User: The target is 3-deoxy-manno-octulosonate cytidylyltransferase from Pseudomonadota.

Target sequence: MAFTVIIPARYSSSRLPGKPLADICGKPMVQHVYERAVESGANRVIVATDDVRIESAVQAFGGEVCMTSPDHQSALSALRKWLS

Starting minibinder: DNYVFTIPVNDPKLARQLHEELKAALKRHKARSKDKMEIVVQLKSPQEIEINIDAMPMAMLKILVQVLPAIRGLLERNAGNKDLEITLIIPGL

Folding the sequences together gives this model.
């Protein structure tokens, strides 16, 4: 039995650049999402990012992070293939 | 804004069960919420659930709080199924 959570987090999204690093109550947004996923009992939680600032932030709170293509669909496809 | 959660489930029977549970949970969430949102939950294939949300950007965290317990509950009810695999792909942050 395996439960995997993938958190795509890009610096230059069309909505708000740097949003995954936005401070929410003293933690970056990506950390809040990561922690909720871990609490849910996921066997693996992976942040998929194209930006070293996000990679560094995830590493700083001890999370697993993978550098992926800036093309969102290609990045998700590669991760799904790798994890299968 | 359009947000997409994708949930591959490698057991078609359990994918159908989770799909119905998510539909019910998110319908209750929308009914209780003051936020304007449109939510469509569909079984895109026999083994993949897709949740499409048209809502304000912070709605994703609120929806995540609804989705995660549903998946955990299904996993707990099926703890003896060693071959069960569920992936949750959160909308891009």
């Amino acid at each position: 039995m395996a439960f995997t959570v993938i958190i795509p987090a890009r610096y230059s999204s069309s909505r708000l650049p740097g949003k995954p690093l936005a401070d929410i109550c003293g933690k970056p947004m990506v950390q809040h999402v990561y922690e909720r996923a871990v609490e849910s009992g996921a066997n693996r939680v992976i942040v998929a990012t194209d930006d070293v600032r996000i990679e560094s932030a995830v590493q700083a709170f001890g999370g697993e992070v993978c550098m992926t293509s800036p093309d969102h669909q290609s990045a998700l496809s590669a991760l799904r293939k790798w994890l299968s | 804004d359009n947000y997409v959660f994708t949930i591959p489930v490698n057991d078609p029977k359990l994918a159908r069960q989770l799909h119905e549970e998510l539909k019910a949970a998110l319908k209750r969430h929308k009914a209780r919420s003051k936020d304007k949102m449109e939510i469509v939950v569909q079984l895109k294939s026999p083994q993949e659930i897709e949740i499409n949300i048209d809502a304000m950007p912070m709605a994703m965290l609120k929806i995540l709080v609804q989705v995660l317990p549903a998946i955990r509950g299904l996993l707990e009810r099926n703890a003896g199924n060693k071959d069960l695999e569920i992936t949750l792909i959160i909308p891009g942050l």

Reply: Every structure and binding outcome here comes from prediction, and none from measurement.

User: Evaluate threonine in place of the binder's Leu68, which packs on target Arg36 and Ser40, with glutamate in place of Lys82, whose backbone hydrogen-bonds to target Met1.

Reply: Predicted affinity shows no discernible change, so the starting design remains the template. Thr68 reaches only Ser40. Glu82 keeps the bond, which needs no particular side chain.

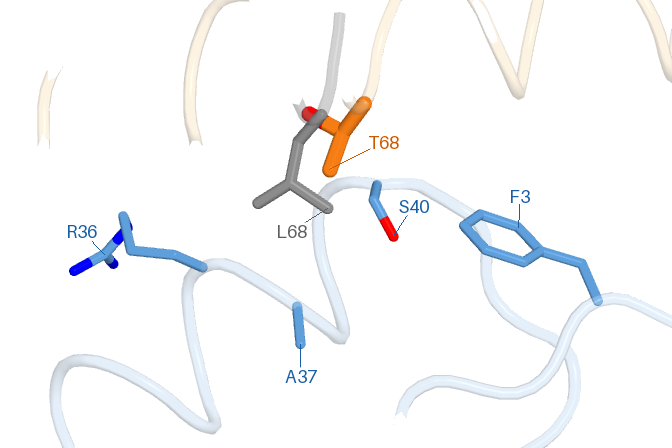
Threonine in place of Leu68 near target Arg36 and Ser40, with the old side chain gray, the new one orange and target residues blue. In every panel, a dashed line is a polar contact in that particular model; the discussion ignores those that don't recur across predictions.

User: Is lysine in place of Asn81, with leucine in place of Ile86, harmful or helpful? Asn81 grazes target Met1, while Ile86 packs on target Phe3 and makes backbone bonds to Ala2 and Thr4.

Reply: Neither, by prediction. Both keep their contacts, and leucine plausibly offers Phe3 much the same hydrophobic bulk.

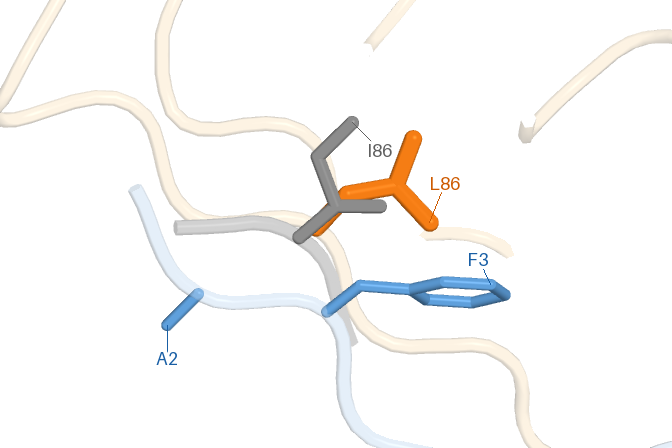
Leucine in place of Ile86, by target Ala2 and Phe3.

User: Could asparagine in place of Pro57 and isoleucine in place of Leu93 boost binding? Pro57 has no steady contact. Leu93, the binder's last residue, packs on target Ile7, Ala9, Pro20, Val30 and Val33.

Reply: Yes, binding is predicted to improve, and this variant becomes the template. Asn57 stays out of contact, Ile93 trades Ala9 for Lys19, and the binder's helical Leu61 and Leu64 gain target Val33. Closer helix packing may explain it, though neither substitution can be credited alone.

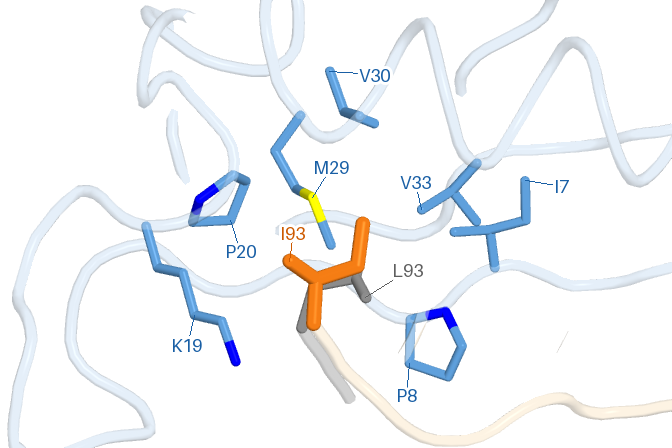
Isoleucine in place of Leu93, among target Ile7, Lys19, Pro20, Val30 and Val33.

User: Would tryptophan in place of Ile90, which packs on target Ile7, and methionine in place of that new Ile93 be a gain or a loss?

Reply: A large predicted loss. Both still touch hydrophobic residues, but the pose shifts and binder Leu61 and Leu64 leave target Val33. The bulkier pair may pry the helix away.

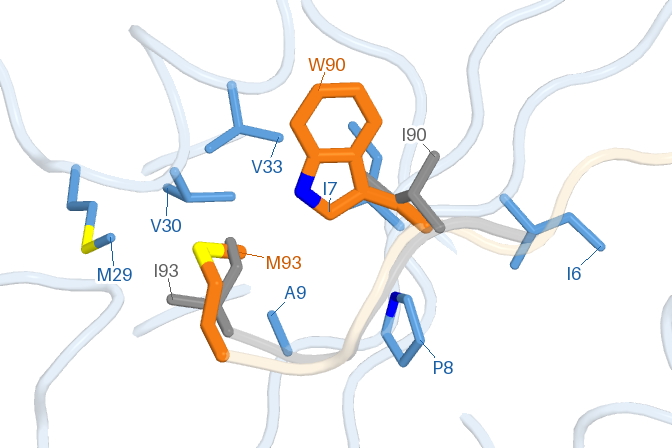
Tryptophan in place of Ile90 and methionine in place of Ile93, by target Ile7, Val30 and Val33.

User: Evaluate arginine in place of Ala79, at the fringe of target Met1, with tyrosine in place of Leu88, which packs on target Phe3 and Val5.

Reply: Predicted affinity decreases sharply. Arg79 stays peripheral. Tyr88 keeps its backbone bonds but loses Phe3, and the binder's helix loses target Met29, His32 and Val33. A large ring with a hydroxyl probably fits this hydrophobic spot badly.

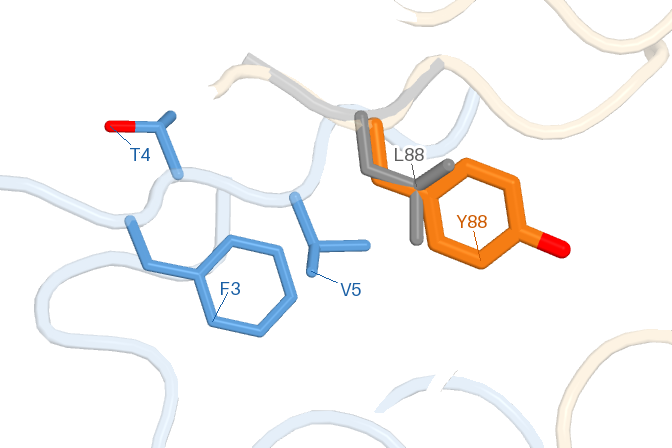
Tyrosine in place of Leu88, by target Phe3 and Val5.

User: Is glycine in place of Lys82, the backbone partner of target Met1, harmful or helpful alongside histidine in place of that same Leu88?

Reply: Very harmful, apparently: the prediction finds no reliable binding arrangement. Polar histidine may be unwelcome beside target Phe3 and Val5, and glycine may also loosen the binder's loop.

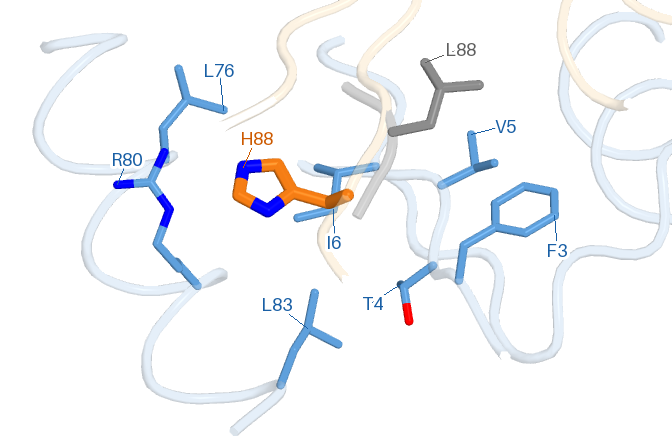
Histidine in place of Leu88, near target Phe3, Thr4 and Val5.

User: Could valine in place of Leu84 and alanine in place of Ile86 boost binding? The old side chains rest on target Met1 and Phe3, respectively.

Reply: No, predicted binding falls. Their backbone bonds survive, but both side-chain contacts go, as does binder Ile71's contact with Phe3. The smaller residues probably leave this patch underpacked.

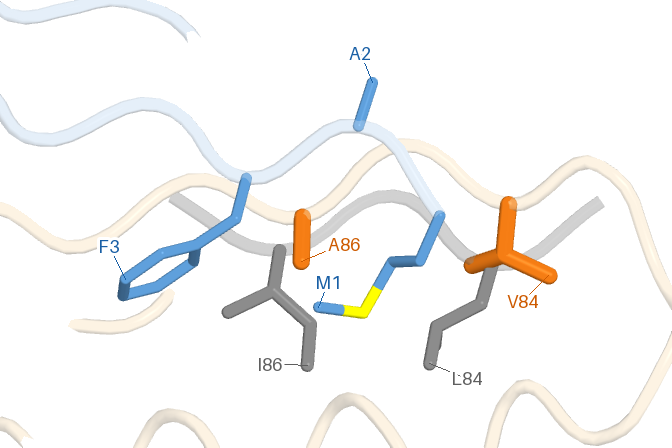
Valine in place of Leu84 and alanine in place of Ile86, by target Met1, Ala2 and Phe3.

User: Would arginine in place of Glu85 and leucine in place of Ile89 be a gain or a loss? Glu85 skims target Ala2, and Ile89 packs on target Ile6 and Pro8.

Reply: A predicted loss. Arg85 remains marginal, while Leu89 loses Pro8. Isoleucine, branched close to the backbone, may suit this strand better.

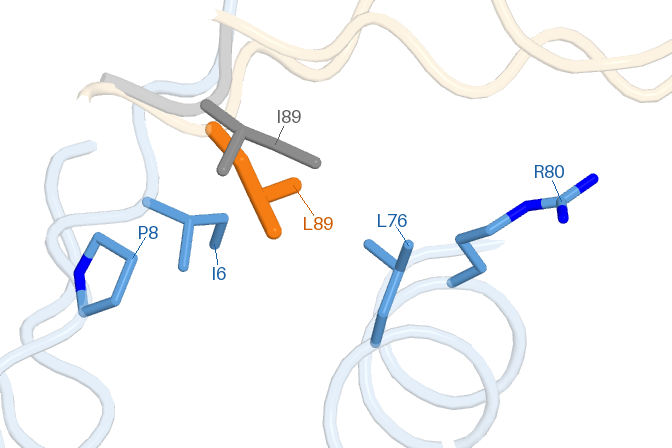
Leucine in place of Ile89, near target Ile6 and Pro8.

User: Evaluate glutamate in place of Asn78 with proline in place of Glu85. The originals only brush target Met1 and Ala2, respectively.

Reply: Predicted affinity decreases sharply, and no dependable complex emerges. Proline lacks a backbone NH and may distort the binder strand that pairs with the target, though Glu78 could contribute.

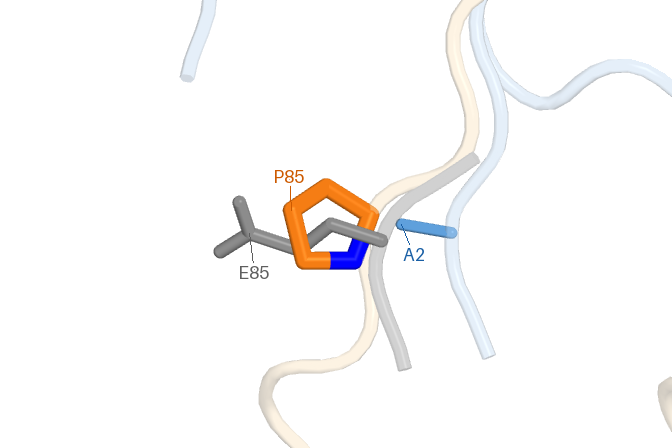
Proline in place of Glu85, beside target Ala2.

User: Is aspartate in place of Glu48, with proline in place of Ala79, harmful or helpful? Glu48 forms a salt bridge with target Arg80, and Ala79 lies at the edge of target Met1.

Reply: Very harmful, in the model. Neither new residue holds a contact, and the binder's helix loses target Met29, His32 and Val33. Aspartate may be too short for the bridge, and proline may strain the loop.

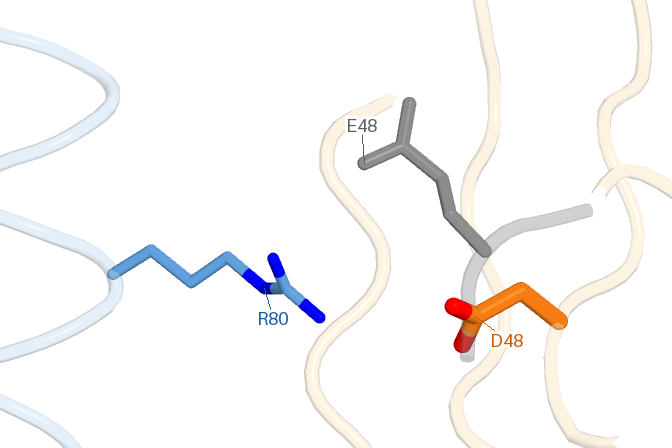
Aspartate in place of Glu48, with target Arg80.

User: Could leucine in place of Glu85, which skims target Ala2, and valine in place of Ile86, on target Phe3, boost binding?

Reply: No, binding is expected to weaken. Leu85 now packs on Ala2 and Val86 keeps its partners, so the contacts don't explain the drop.

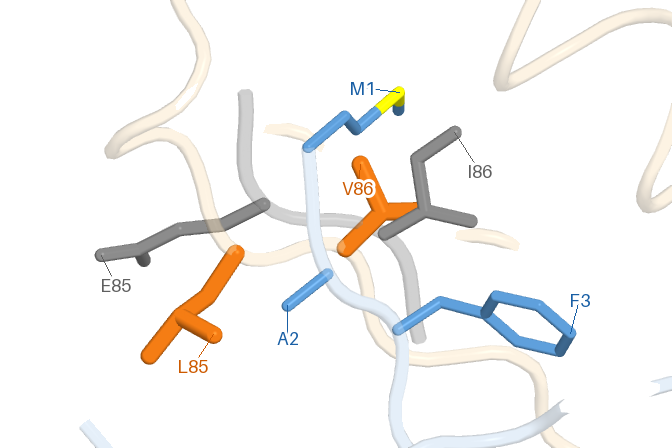
Leucine in place of Glu85 and valine in place of Ile86, by target Ala2 and Phe3.

User: Would glutamate in place of Lys82, bonded to target Met1, and asparagine in place of Leu88, on target Phe3 and Val5, be a gain or a loss?

Reply: A large predicted loss, with no credible placement of the binder. Glu82 is tolerated in the first variant, so suspicion falls on Asn88. Like tyrosine and histidine, it brings a polar group to a hydrophobic site.

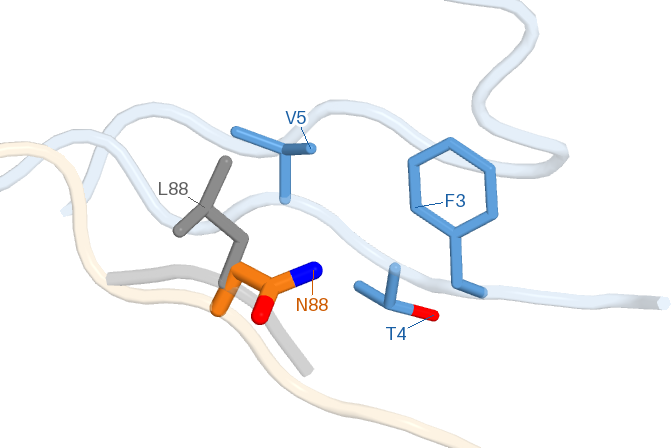
Asparagine in place of Leu88, near target Phe3 and Val5.

User: Evaluate leucine in place of Lys82, again at target Met1, with methionine in place of Gly92, which hardly reaches target Pro8.

Reply: Predicted affinity decreases. Met92 gains target Pro8, Arg10, Ser13 and His72, but Leu82 loses Met1, and binder Leu61 leaves target Met29, His32 and Val33. The new contacts seem to come at the helix's expense.

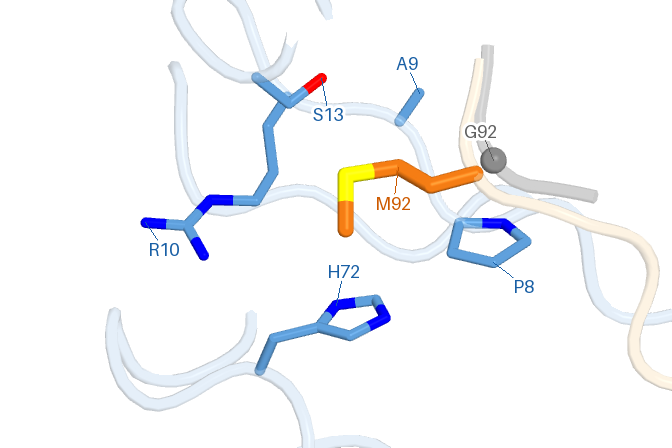
Methionine in place of Gly92, among target Pro8, Arg10, Ser13 and His72.

User: Is isoleucine in place of Arg72, with alanine in place of Asn81, harmful or helpful? Arg72 hydrogen-bonds to target Glu39's backbone and packs on Ser40, while Asn81 grazes target Met1.

Reply: Harmful, the prediction suggests. Ala81 stays marginal. Ile72 cannot make that bond and sits on target Met1 and Phe3 instead, while binder Leu61 loses the same three partners. Arginine may help position this template's helix.

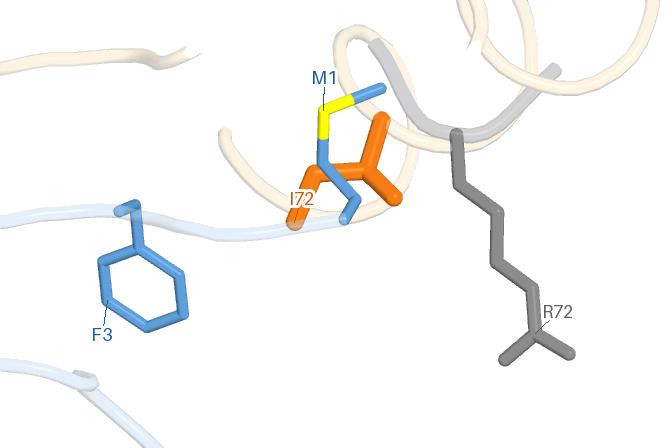
Isoleucine in place of Arg72, by target Met1 and Phe3, with the old binder overlaid on the new pose.

User: Could proline in place of Ile86 and phenylalanine in place of Ile89 boost binding? Ile86 bonds to target Ala2 and Thr4 and covers Phe3, and Ile89 covers target Ile6 and Pro8.

Reply: No, modelled binding declines. Pro86 loses Ala2 and Phe3, and binder Lys82 and Leu84 lose their backbone bonds, so the strand pairing appears to fray. Phe89 trades Pro8 for target Leu76.

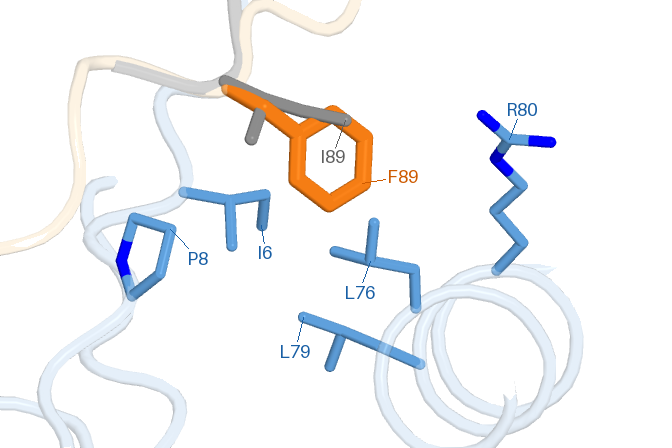
Phenylalanine in place of Ile89, near target Ile6, Pro8 and Leu76.

User: Would proline in place of Asn57, which has no steady contact, and serine in place of Pro91, which brushes target Pro8, be a gain or a loss?

Reply: A predicted gain, making this the template. The restored Pro57 packs on target Met29. Ser91 adds little directly, but binder Asp1 forms a salt bridge with target Lys19, and binder Tyr3 packs on that lysine. A more flexible tail may let the binder settle better, though the two effects aren't separated.

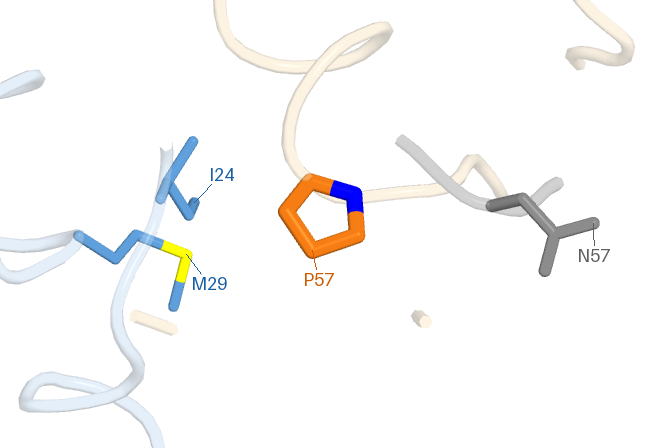
Proline in place of Asn57, near target Ile24 and Met29, with the old binder overlaid on the new pose.

User: Evaluate phenylalanine in place of both Leu68 and Leu75. Leu68 now touches target Phe3, Arg36, Ala37 and Ser40, and Leu75 touches target Met1 and Phe3.

Reply: There is no discernible effect on predicted affinity, so the template stays. Both rings keep those partners, and Phe75 adds target Ala2. This helix face seems to have room for them without benefiting.

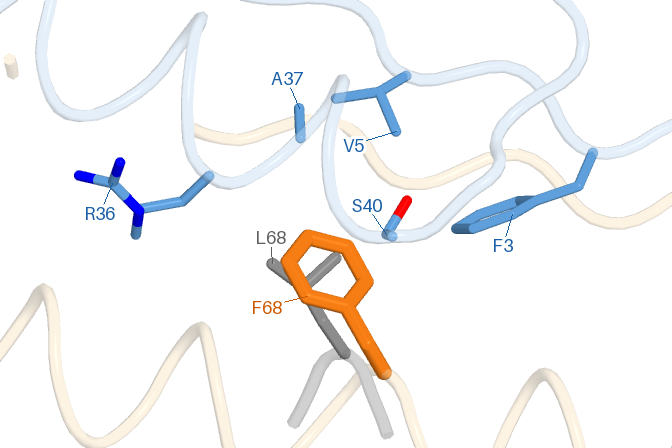
Phenylalanine in place of Leu68, among target Phe3, Arg36, Ala37 and Ser40.

User: Is isoleucine in place of Thr87, with valine in place of Ile90, harmful or helpful? Thr87 packs on target Thr4 and Ile6, and Ile90 now on target Val5 and Val33.

Reply: Neither, as modelled. Ile87 loses Thr4 and Val90 loses Val5, but both are branched, strand-friendly residues, which may preserve the pairing.

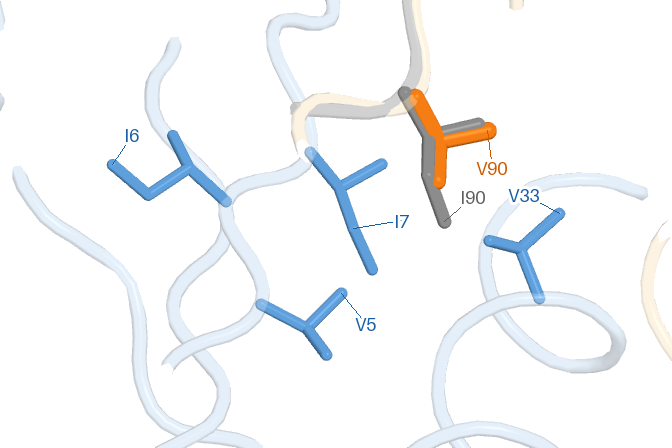
Valine in place of Ile90, near target Val5 and Val33.

User: Could arginine in place of Asn81, at the edge of target Met1, and leucine in place of Ile93 boost binding? Ile93 now sits on target Ile7, Pro20, Met29 and Val30.

Reply: No, predicted binding stays level and the template is unchanged. Arg81 remains peripheral, and Leu93 keeps all four contacts and adds target Val33. Either isomer seems to fill this pocket.

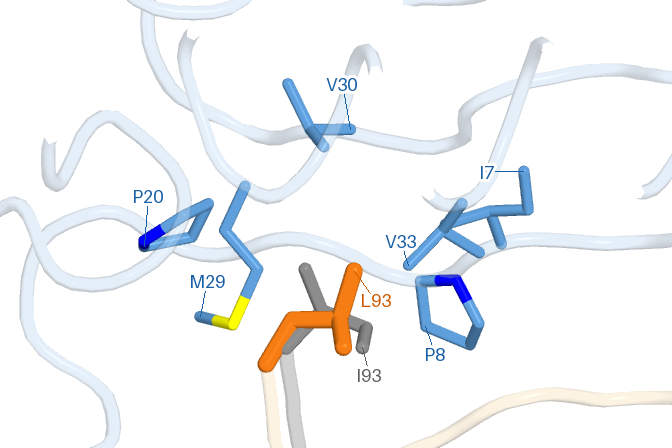
Leucine in place of Ile93, among target Ile7, Pro20, Met29, Val30 and Val33.

User: Which design is best overall, and what does this target want?

Reply: The current template is predicted to bind far better than the start, with a confidently modelled interface. It differs only by serine in place of Pro91 and isoleucine in place of Leu93.

Final sequence: DNYVFTIPVNDPKLARQLHEELKAALKRHKARSKDKMEIVVQLKSPQEIEINIDAMPMAMLKILVQVLPAIRGLLERNAGNKDLEITLIISGI

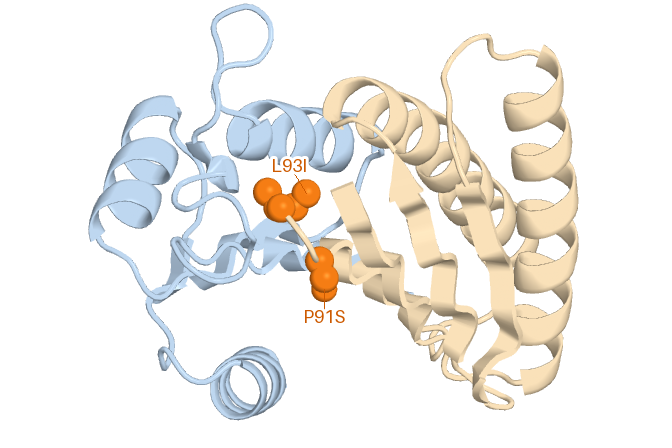
The final complex, with the target pale blue, the binder pale orange and the side chains that differ from the start as orange spheres.

The predictions favor a binder that extends the target's sheet, with the backbones of binder residues 82, 84, 86, 88 and 90 bonding along target Met1 to Ile6. On the binder's strand and tail they favor aliphatic side chains: leucine at 88 above all, isoleucine at 89, isoleucine or leucine at 86 and 93, and isoleucine or valine at 90.

They also favor a hydrophobic helix face, with binder Pro57, Leu61 and Leu64 against target Met29, His32 and Val33, and Leu68, Ile71 and Leu75 around target Phe3. Binder Ser91 accompanies the best fit, as does binder Asp1 paired with target Lys19.

Judging from paired substitutions, the things to avoid are polar groups at binder position 88, proline at 79, 85 or 86, shrinking 84 and 86 together, bulk at 90 or 92, and giving up Glu48 or Arg72. Extra contacts tend not to pay when the helix loses its hold near target Val33.